A minibinder against sirohydrochlorin cobaltochelatase

A proline, set between a leucine and a glycine in a target loop, was the landmark of this site, with the binder's first helix lying across it. The target was sirohydrochlorin cobaltochelatase from Propionibacteriaceae, and the binder was a 94-residue miniprotein. All structures and binding effects here came from computation, not measurement.

Target sequence: MDVHEETLERTLPAAGPAIVVPAFLSAGHHVTHDIPTAIERTHGRARITSHVGPDLDPALRDRLTELGPLGDGVVLAPAGSNHERANRGTRATAERLSALLGRPVEVGFFHSAHPSPAEALARLRTAGAEDVSVATNVLLPGLYQKRIAALGLPTTRPIGVHEALIEAIVRRHLAALPHRPY

Starting binder: MRRLSPAERAAARRRARRELEAEIREMMEELARALLRRGVDTARFMLEYYDEDGELGFVVWTPEMFEELRRRGRKRPRFFRPDELVEFLRRALR

The two are predicted to dock like this:
């Protein structure tokens, strides 16, 4: 008996457009222009949703909790963007995370923007923070860790697969379906 | 302390890239199973990541990947640069 065969059949008959959920932490040129432009050319066979970044604050918190008790401050370490709108969104994430944690959070972009992680750390130190950790603001593992490890601070793993990401995708998928059940 | 030769550095980079791709594939399979359990069967999404050189890459989710992951998880995830993703979507979803 193959339980997976029944699940596959429910998946296969599903009708409607392909739903594209951008799993990006910030809304750069790809999220705001390239992908929507490509989707318009499908003439309704695909729909794009908003990107998942704003929903992932609990994931960042949970990854920080894995390091042990929270210290005095956090460097939020994202990849930067040449698109300032995306960097403003990342700074907004730092503000929300700071409110969520009850600790100062400074953004430190590990490339393409300022401040750098070292500059963000210096700002926290100047404000009196001694025990500082790094929240790695990326979804997937990468090789950037050498640059962040040079700070010598406790550092989170990437967000990866987290319930907040799953929920963000599920909500966007359901909201985009053309024939909502009821 | 011995410096790696250019050939040794290139080999180390290739190994690290293969290990990273395997880790991402495992993650994508885990995510696909979680989404299938929630009834998500038609979503396509891109995951942003950065390699050692800071290059932005993506992983695309297709209906075929859902089927393959249900059976045995055999298909590799596809990785695209942003311009490759735009072209893939244009051709695949016309």
């Amino acid at each position: 008996m193959d339980v997976h065969e029944e699940t596959l059949e429910r998946t296969l008959p599903a009708a409607g457009p392909a739903i594209v959920v951008p799993a990006f932490l910030s809304a750069g040129h790809h999220v705001t222009h390239d992908i929507p432009t490509a989707i318009e050319r499908t003439h309704g066979r695909a729909r794009i949703t908003s990107h998942v970044g704003p929903d992932l604050d609990p994931a960042l918190r949970d990854r920080l909790t894995e390091l042990g008790p929270l210290g005095d401050g956090v460097v939020l370490a994202p990849a930067g963007s040449n698109h300032e709108r995306a960097n403003r969104g990342t700074r907004a994430t730092a503000e929300r995370l700071s409110a969520l944690l009850g600790r100062p959070v400074e953004v430190g972009f590990f490339h393409s923007a300022h401040p750098s992680p070292a500059e963000a750390l210096a700002r926290l130190r100047t404000a009196g923070a001694e025990d500082v950790s790094v929240a790695t603001n990326v979804l997937l593992p990468g090789l950037y860790q050498k640059r962040i490890a040079a700070l010598g601070l406790p550092t989170t793993r990437p967000i990866g697969v987290h319930e907040a990401l799953i929920e963000a995708i599920v909500r966007r998928h359901l909201a985009a379906l053309p024939h909502r059940p009821y | 302390m011995r410096r790696l030769s250019p050939a040794e550095r290139a080999a180390a980079r290739r190994r690290a890239r293969r290990e990273l791709e395997a880790e991402i594939r495992e993650m994508m399979e885990e995510l696909a199973r979680a989404l299938l359990r929630r009834g998500v069967d038609t979503a396509r999404f891109m995951l942003e990541y950065y390699d050692e050189d800071g290059e932005l890459g993506f992983v695309v989710w297709t209906p075929e990947m859902f089927e393959e992951l249900r059976r045995r998880g055999r298909k590799r995830p596809r990785f695209f640069r942003p311009d490759e993703l735009v072209e893939f979507l244009r051709r695949a979803l016309r």

At the outset, binder L20, E23, I24 and M27 gathered around that proline, P141. Farther along, binder A34, L35 and V40 met a target helix, where binder R38 formed salt bridges with E163 and E167. Each candidate was made from the incumbent, the best design so far.

The first candidate carried D51→L, at a position on the binder's first strand with no steady target contact. Predicted affinity stood below the incumbent's, and the swap was dropped. The pose shifted and the leucine only grazed target G142 and L143, probably burying too little to be useful.

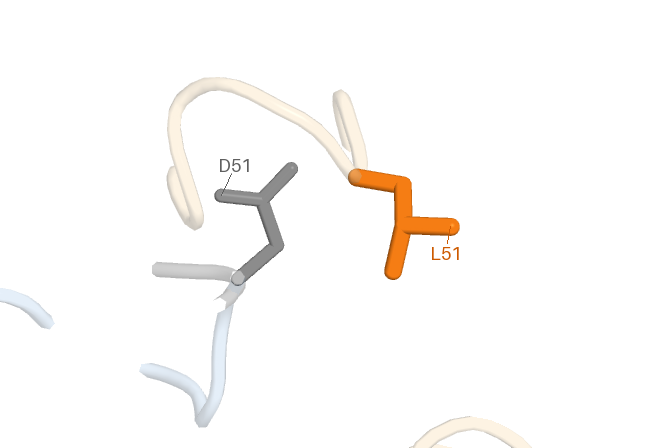
D51→L, with the old binder laid onto the new pose; close-ups show the old side chain gray, the new one orange and target residues blue, though none is near enough here. Only one of the repeated predictions is pictured each time, with dashes for its possible hydrogen bonds; the text follows the consensus of the predictions, so the two can differ.

V40→K replaced a binder loop valine that rested on target V170 and H173. Computed affinity fell far below the incumbent's. No reliable pose emerged, but a long, charged side chain would plausibly fit poorly against this largely nonpolar patch.

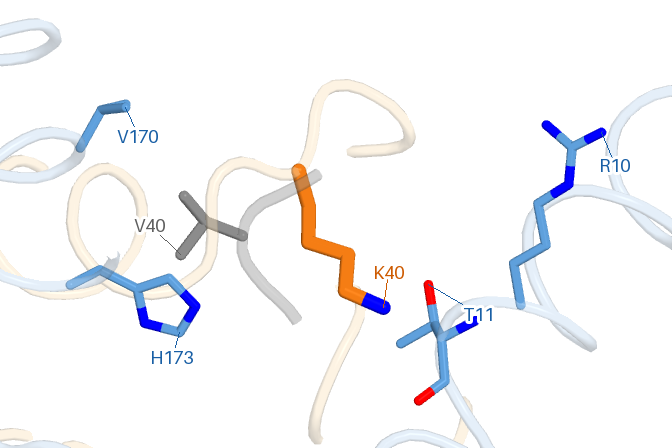
V40→K laid onto the earlier pose, with target R10, T11, V170 and H173.

L31→Q + E52→D changed a helix leucine that brushed target V161, I166 and I169, and a loop glutamate with no steady partner. The complex was predicted to form far less readily. The binder could not be placed with confidence. A polar amide facing nonpolar residues was the likelier culprit, though the swaps were not separated.

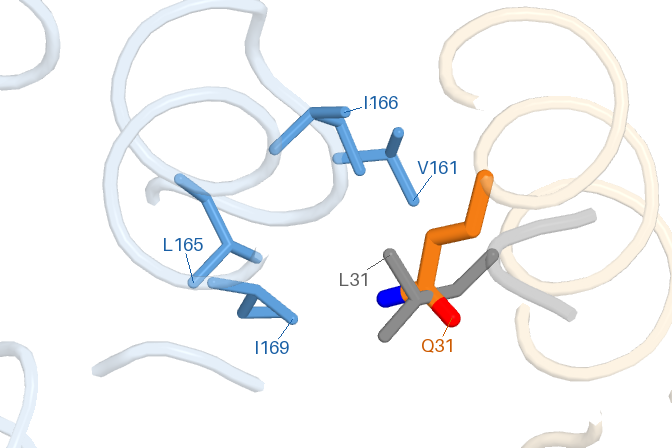
L31→Q beside target V161, L165, I166 and I169.

T42→S removed a methyl group from a binder loop residue that had no lasting contact with the target. It greatly strengthened the modelled interaction, and this candidate became the incumbent. The serine only skimmed target I19 and H173, but the pose shifted, binder L20 reached target L143, and binder E52 gained a backbone hydrogen bond to target R147. The smaller residue may have let the whole binder settle better.

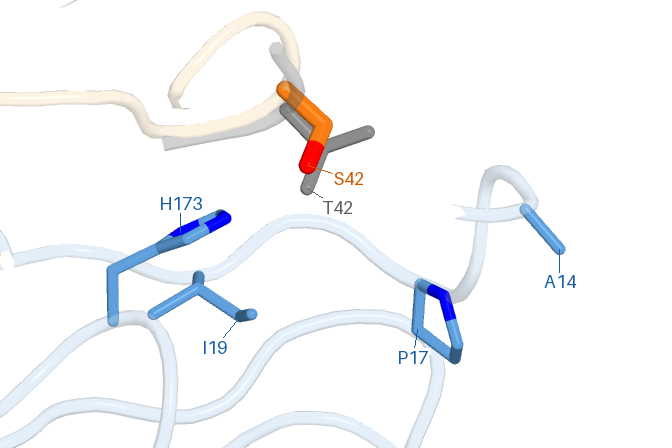
T42→S with target A14, P17, I19 and H173.

L47→F enlarged a first-strand residue lying against target A23 and L140. Expected affinity stood about level with the incumbent's, so leucine stayed. The ring added target L139 and L165 to those contacts, while backbone hydrogen bonds from binder R44 to target I19 and binder E52 to target R147 disappeared. Gains and losses may have cancelled.

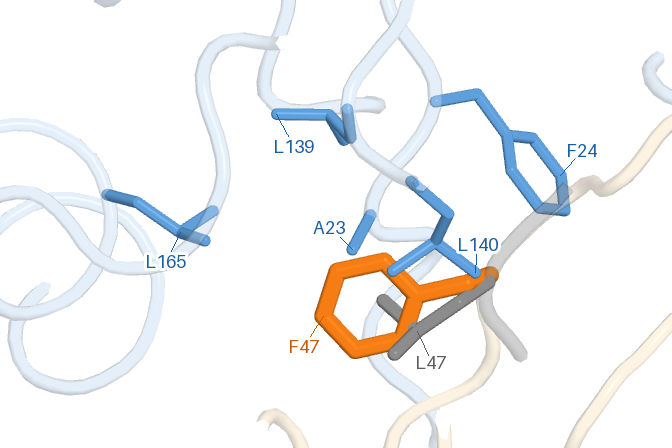
L47→F among target A23, F24, L139, L140 and L165.

I24→V shortened a helix residue sitting on target P141. Relative to the incumbent, predicted affinity decreased sharply. The valine lay against target L140 in a shifted pose, and binder E52, F58 and L93 lost their respective contacts with target R147, H30 and R45. Isoleucine's particular shape seemed to help seat the binder.

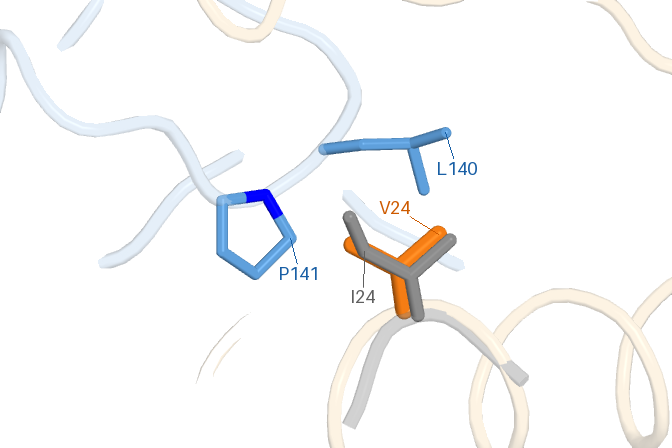
I24→V beside target L140 and P141.

E23→I + F45→D altered a helix glutamate touching target P141 and a strand phenylalanine touching target V21. The modelled complex formed much less readily. The isoleucine hardly reached P141, and the aspartate had no steady partner. The shifted pose made new contacts elsewhere but lost the backbone pairing of binder R44 and M46 with target I19, V21 and A23. Charge beside a nonpolar strand could explain that, although either swap may have contributed.

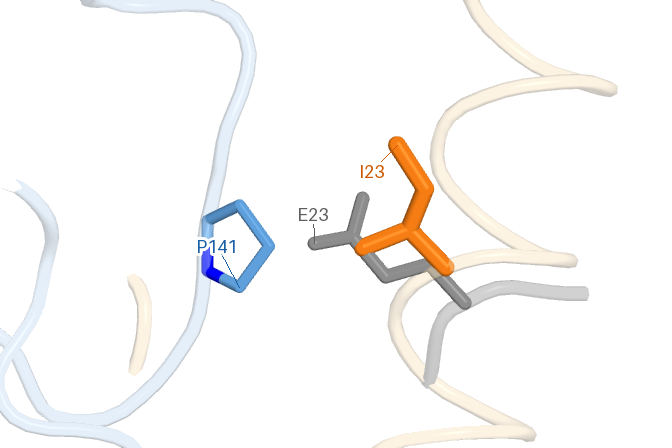
E23→I beside target P141.

In D51→I + E52→Q, the old aspartate lightly touched target Y144, while the glutamate lay on target L143 and made the backbone hydrogen bond to R147. The pair greatly weakened the predicted interaction. The binder took a different pose, with I51 pairing with the backbone of target I19 and touching H173, and Q52 hydrogen bonding to the backbone of target P13, A15 and G16. As with leucine earlier, a greasy residue at 51 may have encouraged a poorer placement.

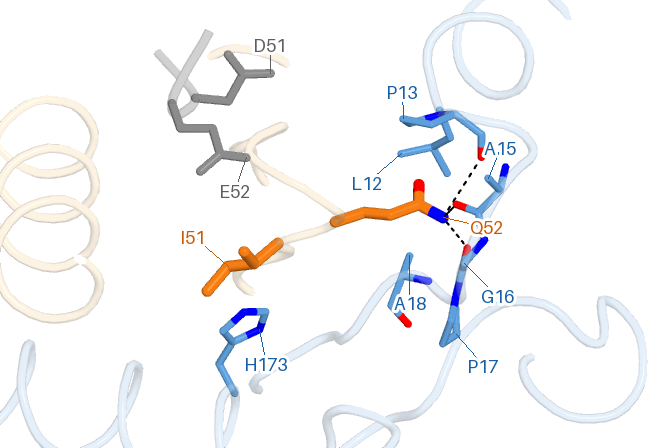
D51→I + E52→Q, with the old binder laid onto the new pose, near target P13, A15, G16, P17, A18 and H173.

R94→E reversed the charge of the binder's terminal residue, which made a backbone hydrogen bond to target R45. Computed affinity stood far below the incumbent's. The glutamate held no steady contact, and binder R44 lost its backbone pairing with target I19 and V21. The local contacts did not explain that distant loss.

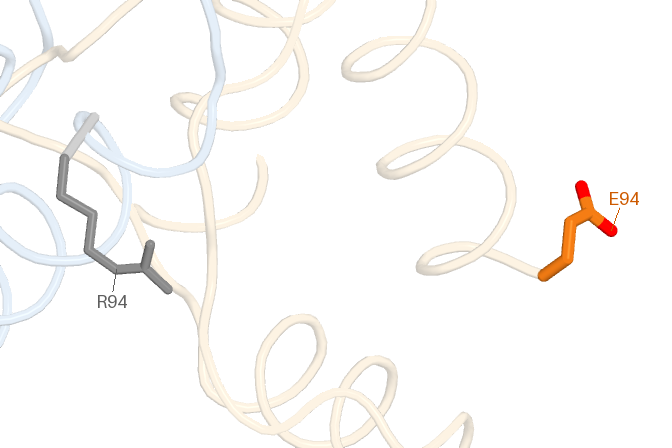
R94→E, with the old binder laid onto the new pose and no target residue close enough to draw.

A43→V + R44→I changed a loop alanine against target H173 and a strand arginine that touched target V20 and paired with the backbone of I19 and V21. Predicted affinity increased, and both swaps joined T42→S in the incumbent. The valine added target I19, V21 and I169, while the isoleucine kept the pairing and added target L8 and L12. Binder M46, T62 and M65 also gained contacts, though binder L93 let go of target T42 and R45. Branched nonpolar residues favor extended backbones and probably suited this greasy strand edge, but neither swap could be credited alone.

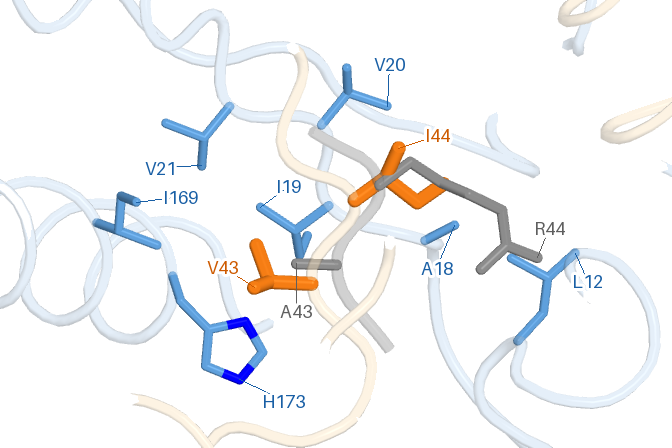
A43→V + R44→I with target L12, A18, I19, V20, V21, I169 and H173.

V86→A trimmed a residue of the binder's third helix that leaned on target D34. The complex was expected to form about as readily, and the incumbent stayed. Alanine just brushed target D34 and A38, suggesting that the valine's contact had been worth little.

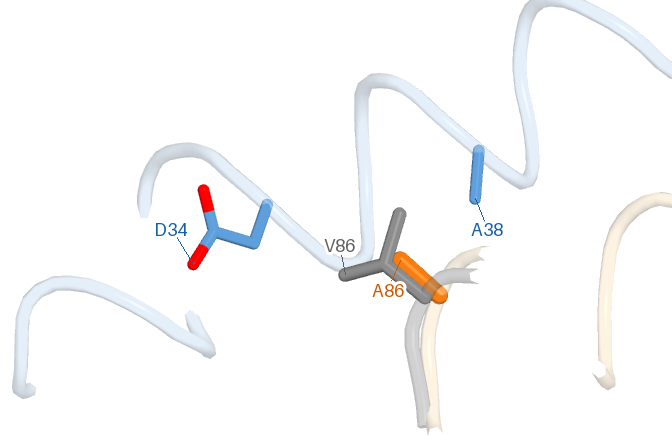
V86→A near target D34 and A38.

I24→F put a ring where the helix isoleucine now touched both target L140 and P141. It weakened the computed interaction. Phenylalanine kept only L140, and binder L31 and V43 came off target I169, despite gains elsewhere. Both valine and phenylalanine had lost P141, so fit to the proline apparently mattered more than bulk.

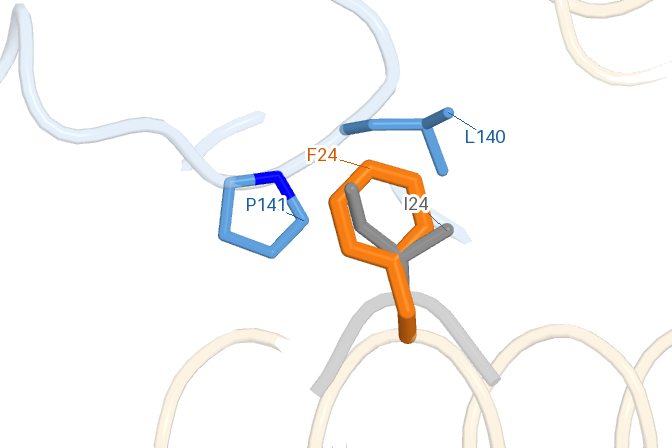
I24→F beside target L140 and P141.

L20→F + E52→D involved the helix leucine covering target P141, G142 and L143, and the loop glutamate at target L143 and R147. Modelled affinity stood about level with the incumbent's, and neither swap was kept. Both new residues retained the old contacts. This tolerance of aspartate pointed further toward L31→Q as the trouble in the earlier pair.

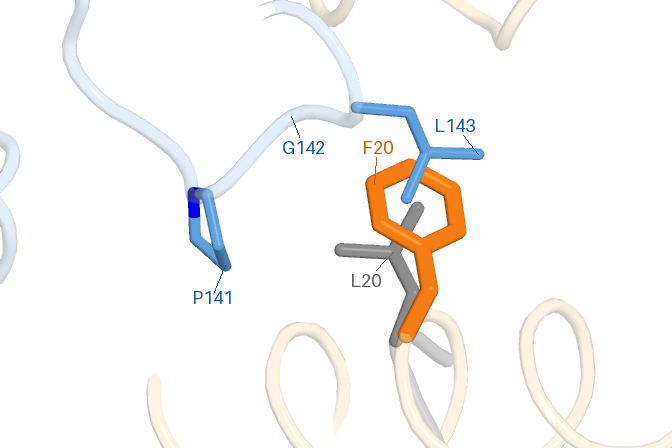
L20→F with target P141, G142 and L143.

V43→H + M46→I replaced the valine nestled among target I19, V21, I169 and H173, and a strand methionine that lay on target V20, P22, F24 and I35 while pairing with V21 and A23. Predicted affinity dropped steeply from the incumbent's. In a shifted pose, histidine touched target A18, I19 and H173, and isoleucine kept only the V20 contact and the bond to A23. A bulkier polar ring, a shorter branched chain, or both may have unseated the strand.

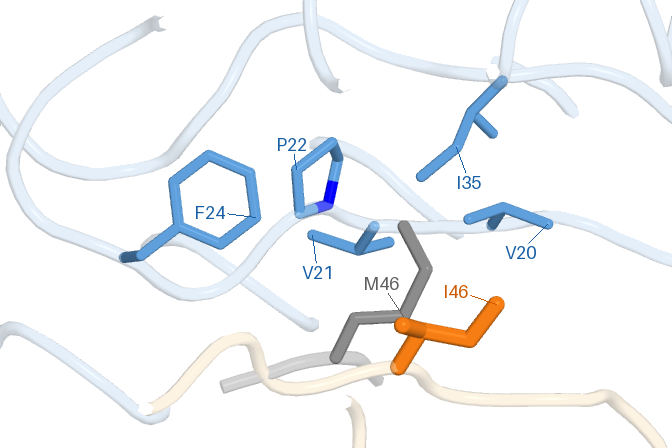
M46→I with target V20, V21, P22, F24 and I35.

D53→R reversed a binder loop charge in glancing contact with target H111 and R147. The complex was predicted to form more readily, and the swap was carried forward. Arginine merely grazed target L143. Binder L35, F45 and L93 gained contacts with target I166, I169 and T42 respectively, while binder V43 and I44 lost some packing. These scattered changes offered no clear explanation.

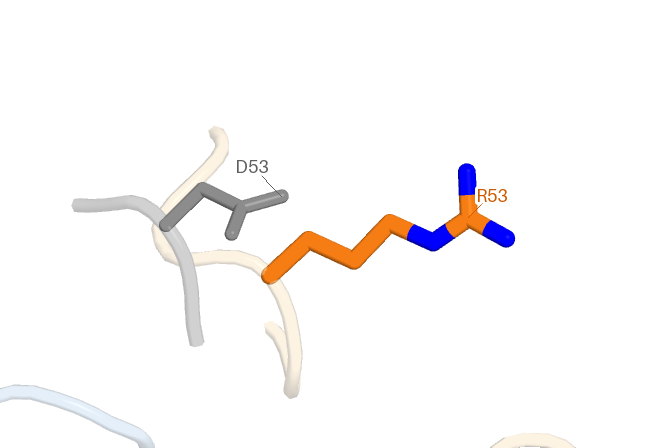
D53→R, with no target residue close enough to draw.

Y49→R exchanged a first-strand tyrosine resting on target L140. It greatly weakened the expected interaction and was discarded. Arginine still touched L140, but binder M27 no longer did, although binder V43 and M46 gained packing. The aromatic ring may have supported a nonpolar cluster around L140 that a flexible, charged chain could not.

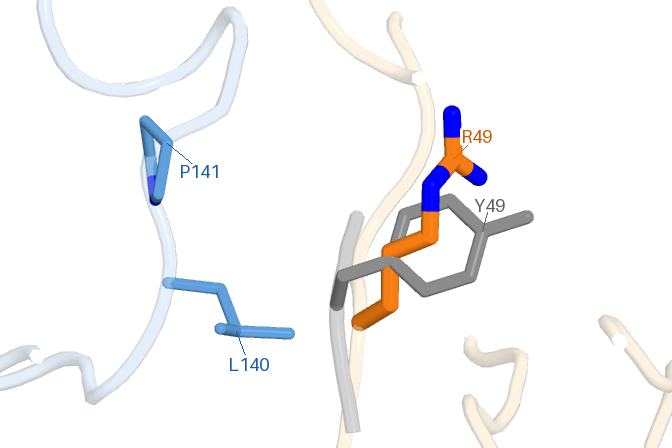
Y49→R beside target L140 and P141.

The best design overall carried T42→S + A43→V + R44→I + D53→R. It had a confidently modelled interface and was predicted to bind far better than the starting binder.

Final binder: MRRLSPAERAAARRRARRELEAEIREMMEELARALLRRGVDSVIFMLEYYDERGELGFVVWTPEMFEELRRRGRKRPRFFRPDELVEFLRRALR

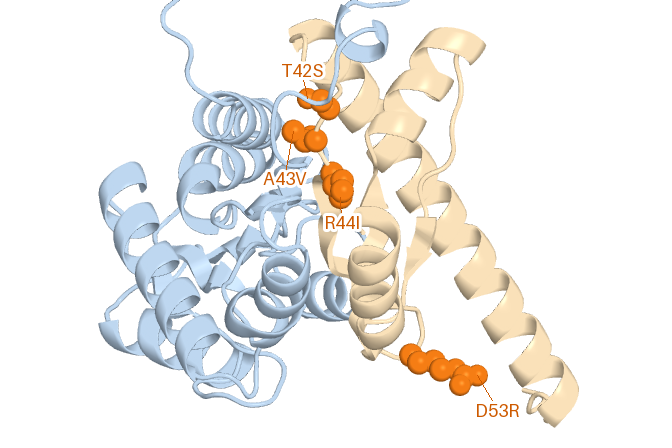
The whole final complex, with the target pale blue, the binder pale orange and side chains changed from the start as orange spheres.

For this target, the predictions favored a largely nonpolar helix face beside a paired strand. On the helix, that meant isoleucine at 24 and methionine at 27 over target L140 and P141, leucine or phenylalanine at 20, and nonpolar L31 and L35 against the target helix, followed by the R38 salt bridges and loop V40. Along the strand, it meant backbone bonds from binder 44 and 46 to target I19, V21 and A23, nonpolar side chains from 43 through 47, and tyrosine at 49. Serine at 42 and arginine at 53 and 94 were also preferred, despite little direct contact.

The predictions argued against charge at binder 40 or 49, glutamate at 94, and a smaller or larger residue at 24. They also disfavored greasy residues at 51 and, on the weaker evidence of paired swaps, polar residues at 31, 43 or 45.